# Designing an antibody Fv against flagellar protein FlbD

The target was the bacterial flagellar protein FlbD: MIPVSPLKGRQVFLNADLIEAIESCPDTVLVLANGRRMVIVDSPEVVVHRIGEFRASVLAAVEANVKAAAPRLSLVDGTGE

The starting Fv, with its heavy chain (HC) and light chain (LC) each numbered sequentially: VH: QVQLQQSGAELVRPGTSVKISCKASGYNFTYNGIGWVKQRPGHGLEWIGDIVPYNGKTNYNEKFKGKATLTADTSSSTAYMQLSSLTSEDSAVYFCATKHDQKLYWGQGTTLTVSS VL: DIQMTQSSSSFSVSLGDRTTITCKASEDLDIFVAWFQQKPGNAPRLLISGTDNLQTGVPSRFSGSGSGKDYTLSITSLQTEDVATYYCQQYYREHKTFGGGTKLEIK

The two are predicted to dock like this:
């Protein structure tokens, strides 16, 4: 989820995986996978940056979860211990 | 400062092709779309198409499919429009535009004259 | 493509008066309407996007309104520098279109 500010209405958190395209003239328009188009105040560069930050945070959480579960994952070699 | 600098005026013969450039500076060219507009005297403004430099995605006005080809070179921060099979109806001023920081910036215009 | 019709090609208006320029769309456009001003020899200037979102540096005497298929640009106290041609544009679909333009002149 990333924050975006629609031209009309309150800030929303949008599932970044639903963004199919970003258009920028005369306004930033998010083209969503369901065919919906959303005019936002945020620049395309800001949206791309927020997507990058979100994905970096997911990778950090995955790393932390792997570390916390390391004894179980170390048993993948078939020992079951 | 954001600037869009277009290539100079062109005088060309019918049936040839021309490539108009739009060099961007002062902002991140890669993520901001470039729109192209045609203006003939007495015909107002016509949208030709847009390109997103990041992935080369284009959207064209149906009238200009087969006539205009939009490209972008992120290494030189330059967008290009090629016009093919030129006729006198292609004689016009052509503008590029981009939006940055909630303001729309325009190139200075490129005058194309197709002379028989 | 969505057609944008500006019914008047020109107006003559007195200084200080209020005037409106209208644009009619062939489909409902939601908020996806922009207005441009162009003076001879210059590139167009974006005045309003999102139907009523005034752009930075544009005088507050300009305003936009509309919904569905009918959109307007209003100038509440006409100045000499407002003599120009005004174009509406739709960007509701990926294929953008302009209206034919309305030339504003001083009586």
């Amino acid at each position: 989820m990333i924050p975006v500010s629609p031209l009309k209405g309150r800030q929303v958190f949008l599932n970044a995986d639903l963004i199919e395209a970003i258009e920028s003239c005369p306004d930033t328009v998010l083209v969503l996978a369901n065919g919906r188009r959303m005019v936002i105040v945020d620049s395309p560069e800001v949206v791309v940056h927020r997507i990058g930050e979100f994905r970096a945070s997911v990778l950090a959480a995955v790393e932390a979860n792997v570390k916390a579960a390391a004894p179980r994952l170390s048993l993948v070699d078939g020992t079951g211990e | 400062q954001v600037q869009l600098q277009q290539s100079g005026a062109e005088l060309v013969r019918p049936g040839t092709s021309v490539k108009i450039s739009c060099k961007a500076s002062g902002y991140n060219f890669t993520y901001n779309g470039i729109g192209w507009v045609k203006q003939r005297p007495g015909h107002g403004l016509e949208w030709i198409g847009d390109i997103v430099p990041y992935n080369g995605k284009t959207n064209y006005n149906e009238k200009f499919k087969g006539k205009a080809t939009l490209t972008a070179d992120t290494s030189s921060s330059t967008a290009y429009m090629q016009l093919s099979s030129l006729t006198s109806e292609d004689s016009a001023v052509y503008f590029c535009a981009t939006k940055h920081d909630q303001k729309l910036y325009w190139g200075q215009g490129t005058t194309l004259t197709v002379s028989s | 493509d969505i057609q944008m019709t500006q019914s008047s090609s020109s107006f003559s208006v007195s200084l200080g008066d209020r005037t409106t320029i209208t644009c009619k769309a062939s489909e409902d456009l939601d908020i996806f309407v922009a207005w441009f001003q162009q003076k001879p020899g210059n590139a167009p200037r974006l005045l309003i996007s999102g139907t009523d979102n005034l752009q930075t540096g544009v005088p507050s005497r300009f305003s936009g309104s509309g919904s569905g298929k009918d959109y307007t640009l209003s100038i509440t106290s006409l100045q000499t520098e407002d003599v120009a041609t005004y174009y509406c544009q739709q960007y509701y679909r990926e294929h953008k279109t302009f209206g034919g333009g309305t030339k504003l002149e001083i009586k």

All structures and binding outcomes here were computed, not measured.

## The HC loops at target Ser24 and Pro26

The first variant changed HC Gly33 to Glu, HC Leu104 to Tyr and LC Tyr92 to Trp. Predicted affinity fell. Glu33 kept glycine's backbone hydrogen bond to target Ser24 and added side-chain contacts there and at Cys25, while Tyr104 packed against target Cys25 and Pro26. Trp92 kept the backbone bond to target Arg37. However, HC Asn28 lost its hydrogen bond to target Glu45 and LC Ile31 left target Leu7, so the larger side chains may have shifted the fit.

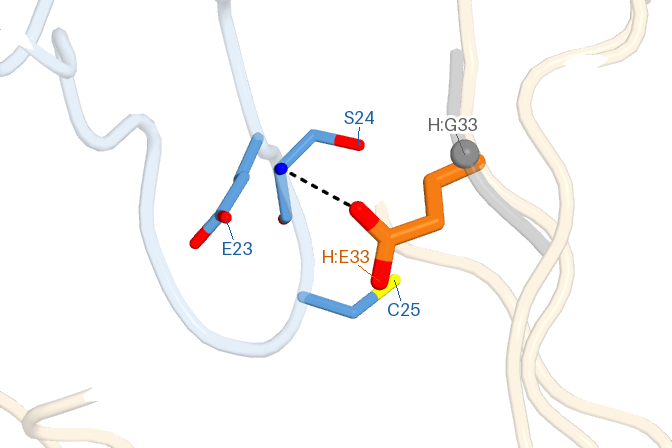
HC Gly33 to Glu beside target Glu23, Ser24 and Cys25, with the old residue gray, the new one orange and the target blue. Only one of the repeated predictions is pictured each time, with dashes for its possible hydrogen bonds; some don't hold up in repeat predictions, and the text doesn't count them.

With HC Gly33 to Ala and LC Arg93 to Tyr, predicted affinity was lower. Gly33 had bonded to target Ser24, whereas Arg93 only grazed target Arg37. The variant could not be placed reliably, leaving the cause unclear.

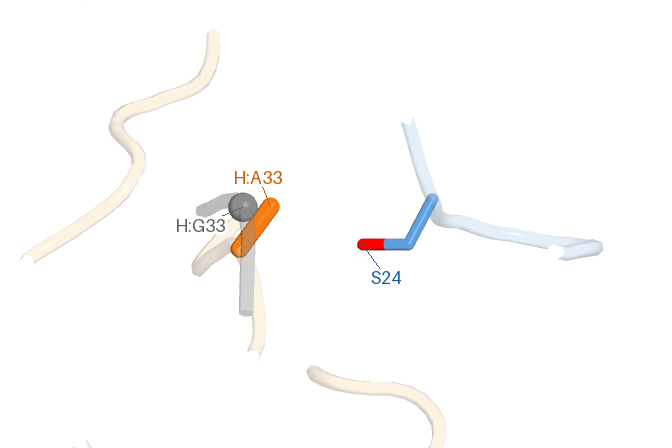
HC Gly33 to Ala beside target Ser24.

Combining HC Lys99 to Val, LC Ile31 to Glu and LC Tyr92 to Ser also lowered predicted affinity. Val99 traded lysine's salt bridge with target Asp27 for packing and a backbone bond to Ser24. Glu31 gave up isoleucine's packing on target Leu7, Lys8 and Val39, Ser92 lost the bond to target Arg37, and nearby LC Phe32 left target Val29 and Arg37. Loosening this largely nonpolar LC patch was a plausible cost.

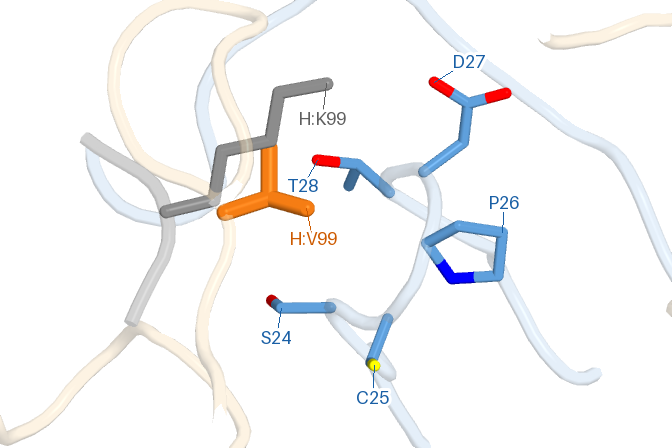
HC Lys99 to Val with target residues Ser24 through Thr28.

## The LC face around target Asp27

Changing LC Gly50 to Lys and LC Tyr91 to Arg sent predicted affinity sharply down. Gly50 had sat at the edge of target Leu7, Lys8 and Asp27. Tyr91 had packed against target Pro26, Asp27 and Val29 and hydrogen-bonded to Asp27. No dependable pose emerged, but two long, charged side chains probably suited this space poorly.

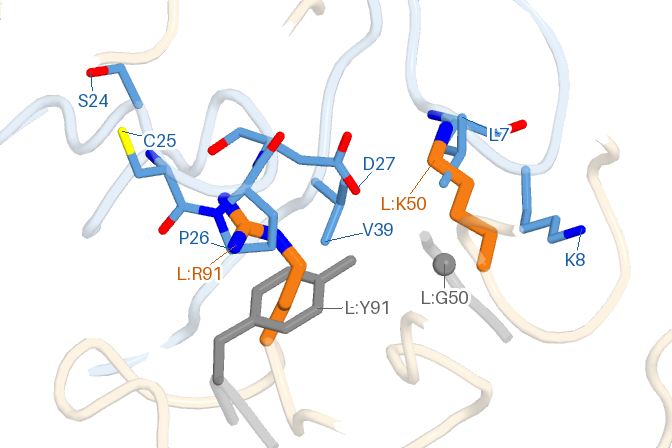
LC Tyr91 to Arg and Gly50 to Lys, overlaid on the earlier pose near target Leu7, Lys8, Pro26 and Asp27.

Pairing LC Asp52 to Glu with LC Tyr91 to Arg gave much lower predicted affinity too. Asp52 had formed a salt bridge with target Lys8, and glutamate preserved the charge. The binding mode was uncertain, though the repeated loss of tyrosine's ring was the likelier problem.

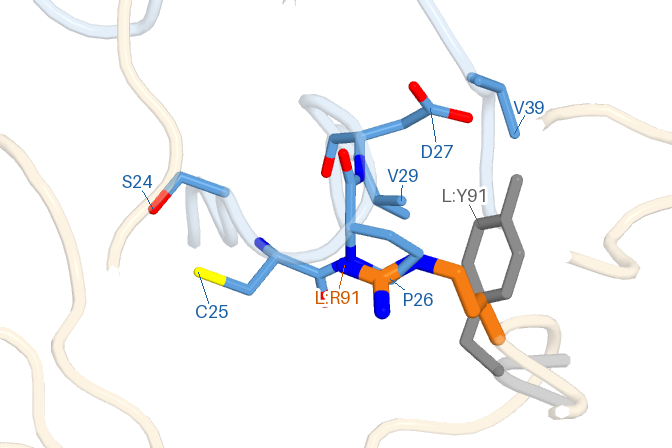
LC Tyr91 to Arg, overlaid on the earlier pose near target Pro26, Asp27, Val29 and Val39.

Predicted affinity fell with HC Lys99 to Arg, LC Leu29 to Val and LC Lys96 to Arg. Lys99 had paired with target Asp27, Lys96 had brushed target Cys25 and Pro26, and Leu29 had no stable contact. Arginine's broader tip may have fitted less well, but there was no trustworthy pose to check.

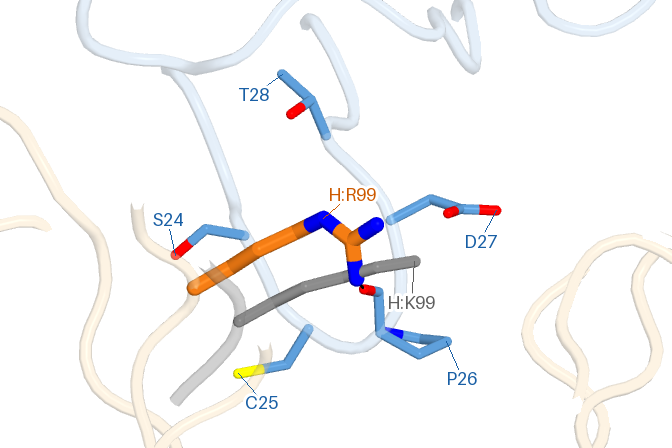
HC Lys99 to Arg with target residues Ser24 through Thr28.

## Both chains around the target's Ser24–Asp27 loop

HC Gly33 to Tyr with LC Ser49 to Ile produced a steep drop in predicted affinity. The complex could not be modelled with confidence. A ring may have crowded target Ser24 where glycine had nestled, and isoleucine's side chain could not replace serine's hydrogen bond to target Asp27.

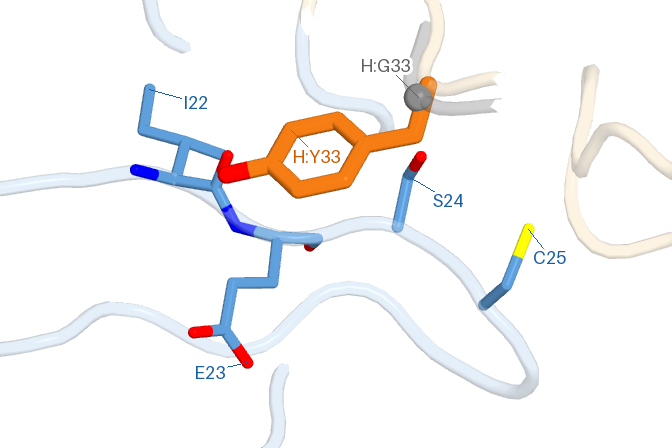
HC Gly33 to Tyr, overlaid on the earlier pose beside target residues Ile22 through Cys25.

For LC Gln89 to Ile and LC Lys96 to Ile, predicted affinity was far lower. Both original residues had only skimmed target Pro26, with Lys96 also near Cys25. Those light contacts did not explain the loss, and no reliable pose was found.

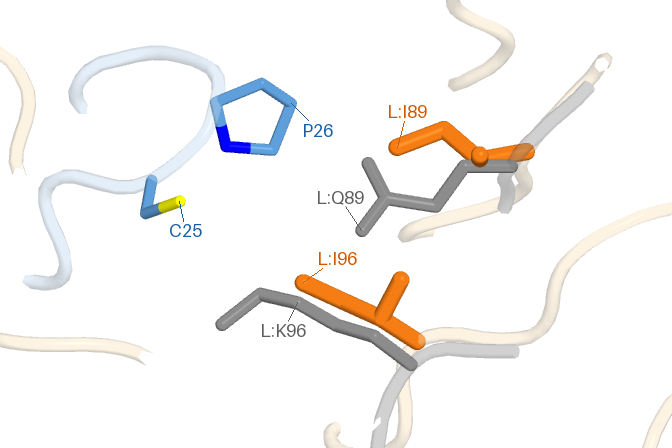
LC Lys96 to Ile and Gln89 to Ile beside target Cys25 and Pro26.

The next variant carried HC Thr98 to Ala, LC Ser49 to Asn and LC Asn53 to Ala, and predicted affinity fell steeply. Thr98 had grazed target Cys25, Ser49 had bonded to target Asp27, and Asn53 had rested against target Leu7. The alanines may have removed useful support, although the pose was too uncertain to tell.

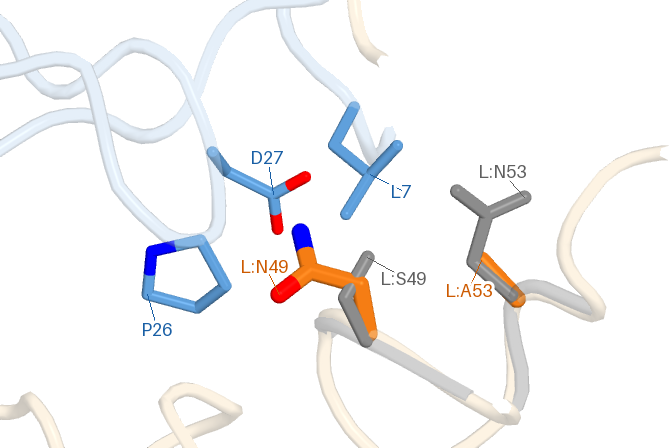
LC Ser49 to Asn and Asn53 to Ala, overlaid on the earlier pose near target Leu7, Pro26 and Asp27.

## The LC loops near target Leu7 and Lys8

Predicted affinity was much lower with LC Ile31 to Leu, LC Ala34 to His and LC Asp52 to Glu. Ile31 and Asp52 had both engaged target Lys8, and their replacements were chemically similar. Histidine added considerable bulk where alanine already brushed target Pro26, so crowding was possible, but no firm pose confirmed it.

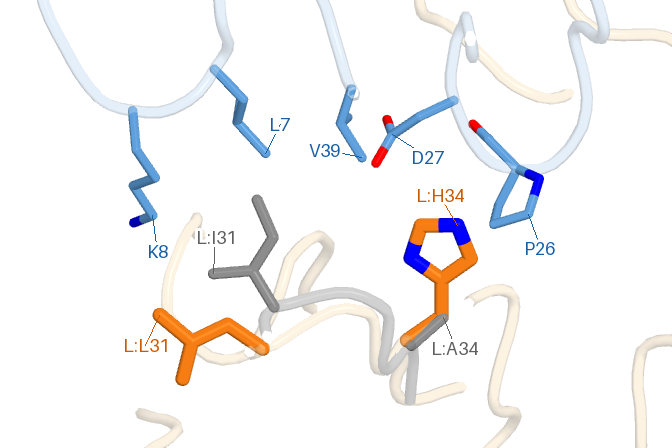
LC Ile31 to Leu and Ala34 to His, overlaid on the earlier pose near target Leu7, Lys8, Pro26, Asp27 and Val39.

LC Asp52 to Trp together with LC Tyr91 to Ile brought a large fall in predicted affinity. The variant found no convincing placement. It lacked both the acid that had paired with target Lys8 and the hydroxyl that had bonded to target Asp27, which nonpolar bulk presumably could not replace.

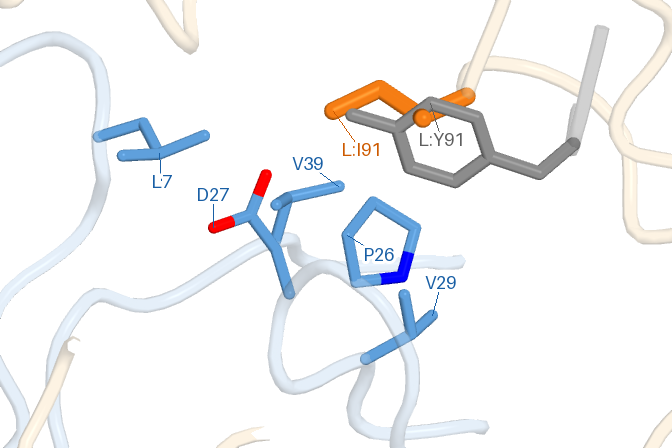
LC Tyr91 to Ile with target Leu7, Pro26, Asp27, Val29 and Val39.

## Target Asp27 and the nearby helix

With HC Lys99 to Val and LC Ser49 to Asn, predicted affinity rose, and this variant replaced the starting design as the current lead. Val99 gave up the salt bridge but packed against target Ser24 and Pro26. Asn49 kept the hydrogen bond to target Asp27 and added packing, while HC Tyr31 reached target Pro44 and HC Gln102 reached target Val41. Both changes had appeared in weaker-ranked variants, so their companions evidently mattered.

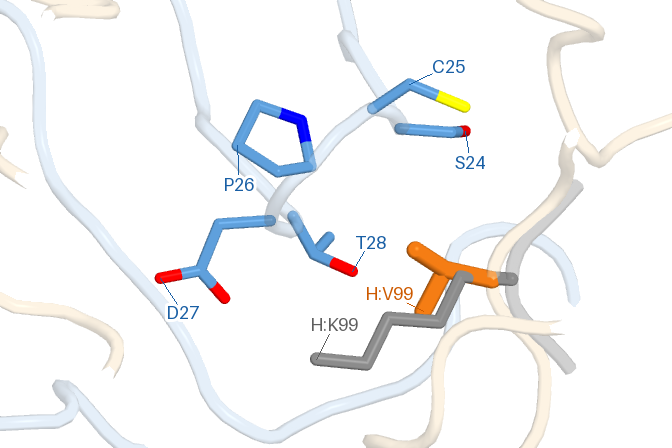
HC Lys99 to Val alongside target Ser24, Cys25, Pro26, Asp27 and Thr28.

On that background, HC Tyr31 to Ile and HC Leu104 to His cut predicted affinity sharply. Tyr31 had covered Pro44, Glu45 and Val48 on the target helix, and Leu104 had lightly touched target Cys25 and Pro26. Isoleucine's branching or histidine's polarity may have fitted badly, but the pose was unreliable.

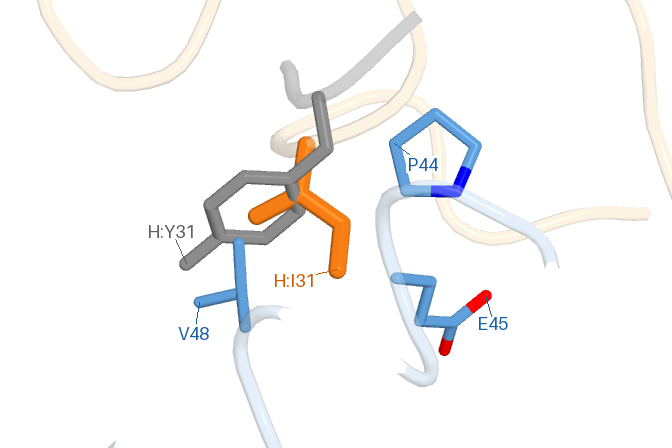
HC Tyr31 to Ile beside target Pro44, Glu45 and Val48.

Next came HC Val99 to Lys and LC Arg93 to Asn, and predicted affinity was higher. Lys99 restored the salt bridge to target Asp27 and the bond to Pro26's backbone. Asn93, like arginine, only skimmed target Arg37, but removing a positive charge there may have eased repulsion. HC Trp47 and LC Lys96 also engaged target Cys25. This became the current lead, retaining LC Asn49.

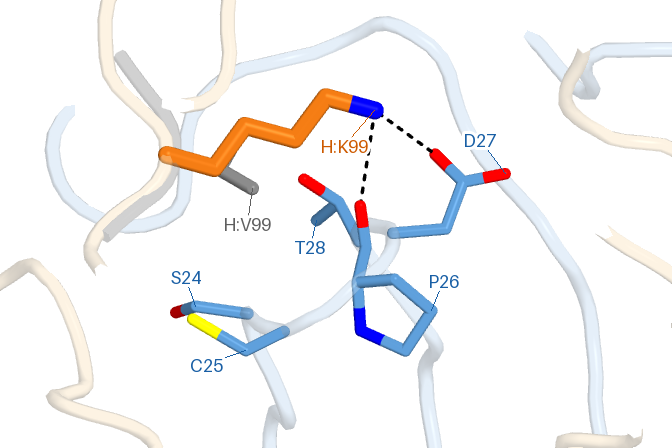
HC Val99 to Lys with target residues Ser24 through Thr28.

## HC CDR1 and the target loop

Predicted affinity rose with HC Tyr31 to Leu, HC Gly33 to Ser and HC Thr58 to Ala. Leu31 preserved packing on target Glu45 and Val48, and Ala58, like threonine, made no lasting contact. Ser33 kept the backbone bond to target Ser24, added hydrogen bonds to its backbone and side chain, and packed against Ser24 and Cys25. A small hydroxyl seemed well suited here, though its effect was not isolated. HC Asn32 took over from Asn28 in bonding to target Glu45, and all three changes entered the current lead.

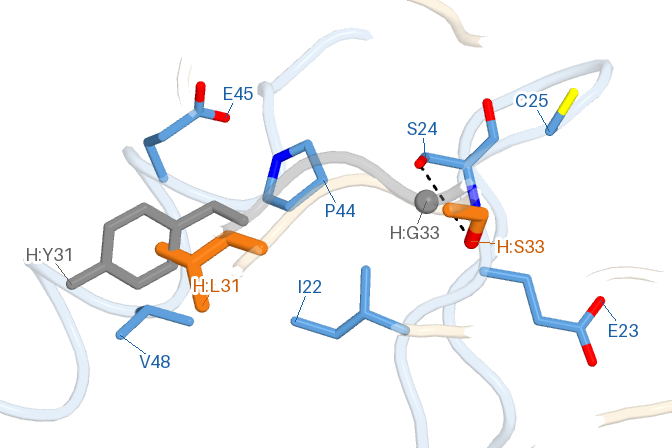
HC Gly33 to Ser and Tyr31 to Leu with target Ile22 through Cys25, Pro44, Glu45 and Val48.

After HC Ser33 to Pro, HC Lys99 to Arg and LC Tyr91 to His, predicted affinity was far lower, and the current lead stayed. No credible pose emerged. Proline lacked serine's hydroxyl and backbone NH for bonding to target Ser24, while the other changes probably disturbed both chains' hold on target Asp27.

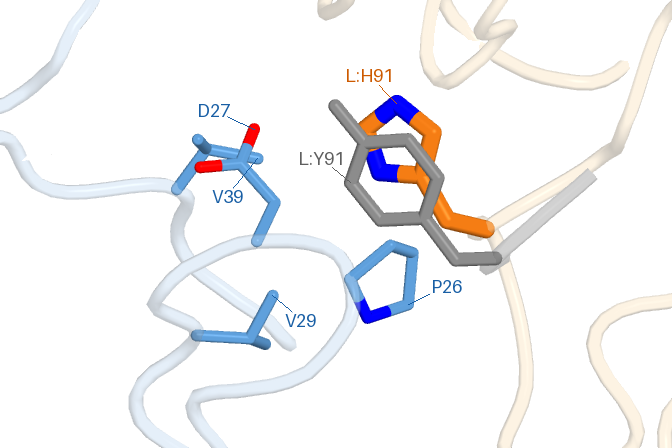
LC Tyr91 to His, overlaid on the earlier pose near target Pro26, Asp27, Val29 and Val39.

## The interface as a whole

The best design carried HC Leu31, Ser33 and Ala58 with LC Asn49 and Asn93. Its interface was confidently modelled, and its predicted affinity was far higher than at the start.

Its sequence was: VH: QVQLQQSGAELVRPGTSVKISCKASGYNFTLNSIGWVKQRPGHGLEWIGDIVPYNGKANYNEKFKGKATLTADTSSSTAYMQLSSLTSEDSAVYFCATKHDQKLYWGQGTTLTVSS VL: DIQMTQSSSSFSVSLGDRTTITCKASEDLDIFVAWFQQKPGNAPRLLINGTDNLQTGVPSRFSGSGSGKDYTLSITSLQTEDVATYYCQQYYNEHKTFGGGTKLEIK

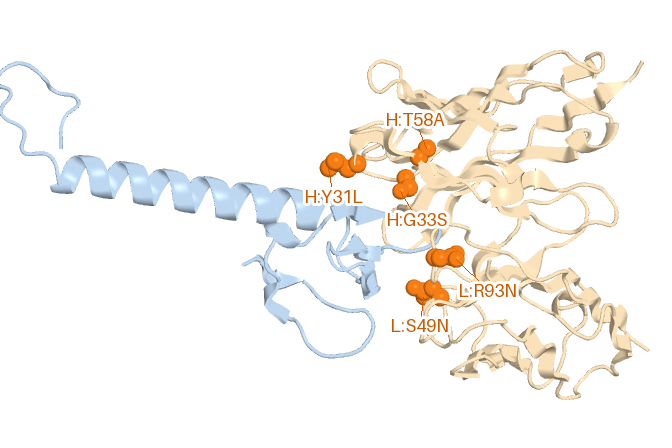
The final complex, with the target pale blue, the binder pale orange and side chains that differ from the start as orange spheres.

The predictions favored a close grip on the target's Ser24–Asp27 loop: a small hydroxyl at HC 33 for Ser24, and HC Lys99, LC Asn49 and LC Tyr91 around Asp27. Valine could serve at HC 99, whereas every variant replacing LC Tyr91 had much lower predicted affinity. HC Trp47 and Leu104 supplied nonpolar packing on target Pro26.

Farther out, the predictions favored nonpolar LC Ile31 and Phe32 around target Val39, acidic LC Asp52 opposite target Lys8, neutral LC Asn93 near target Arg37, and leucine or tyrosine at HC 31 against the helix. They argued against large residues or proline at HC 33, arginine at HC 99, bulk at LC 34 or 50, and nonpolar replacements for the polar LC residues lining the loop. Because every variant combined changes, these remained inferences about individual positions.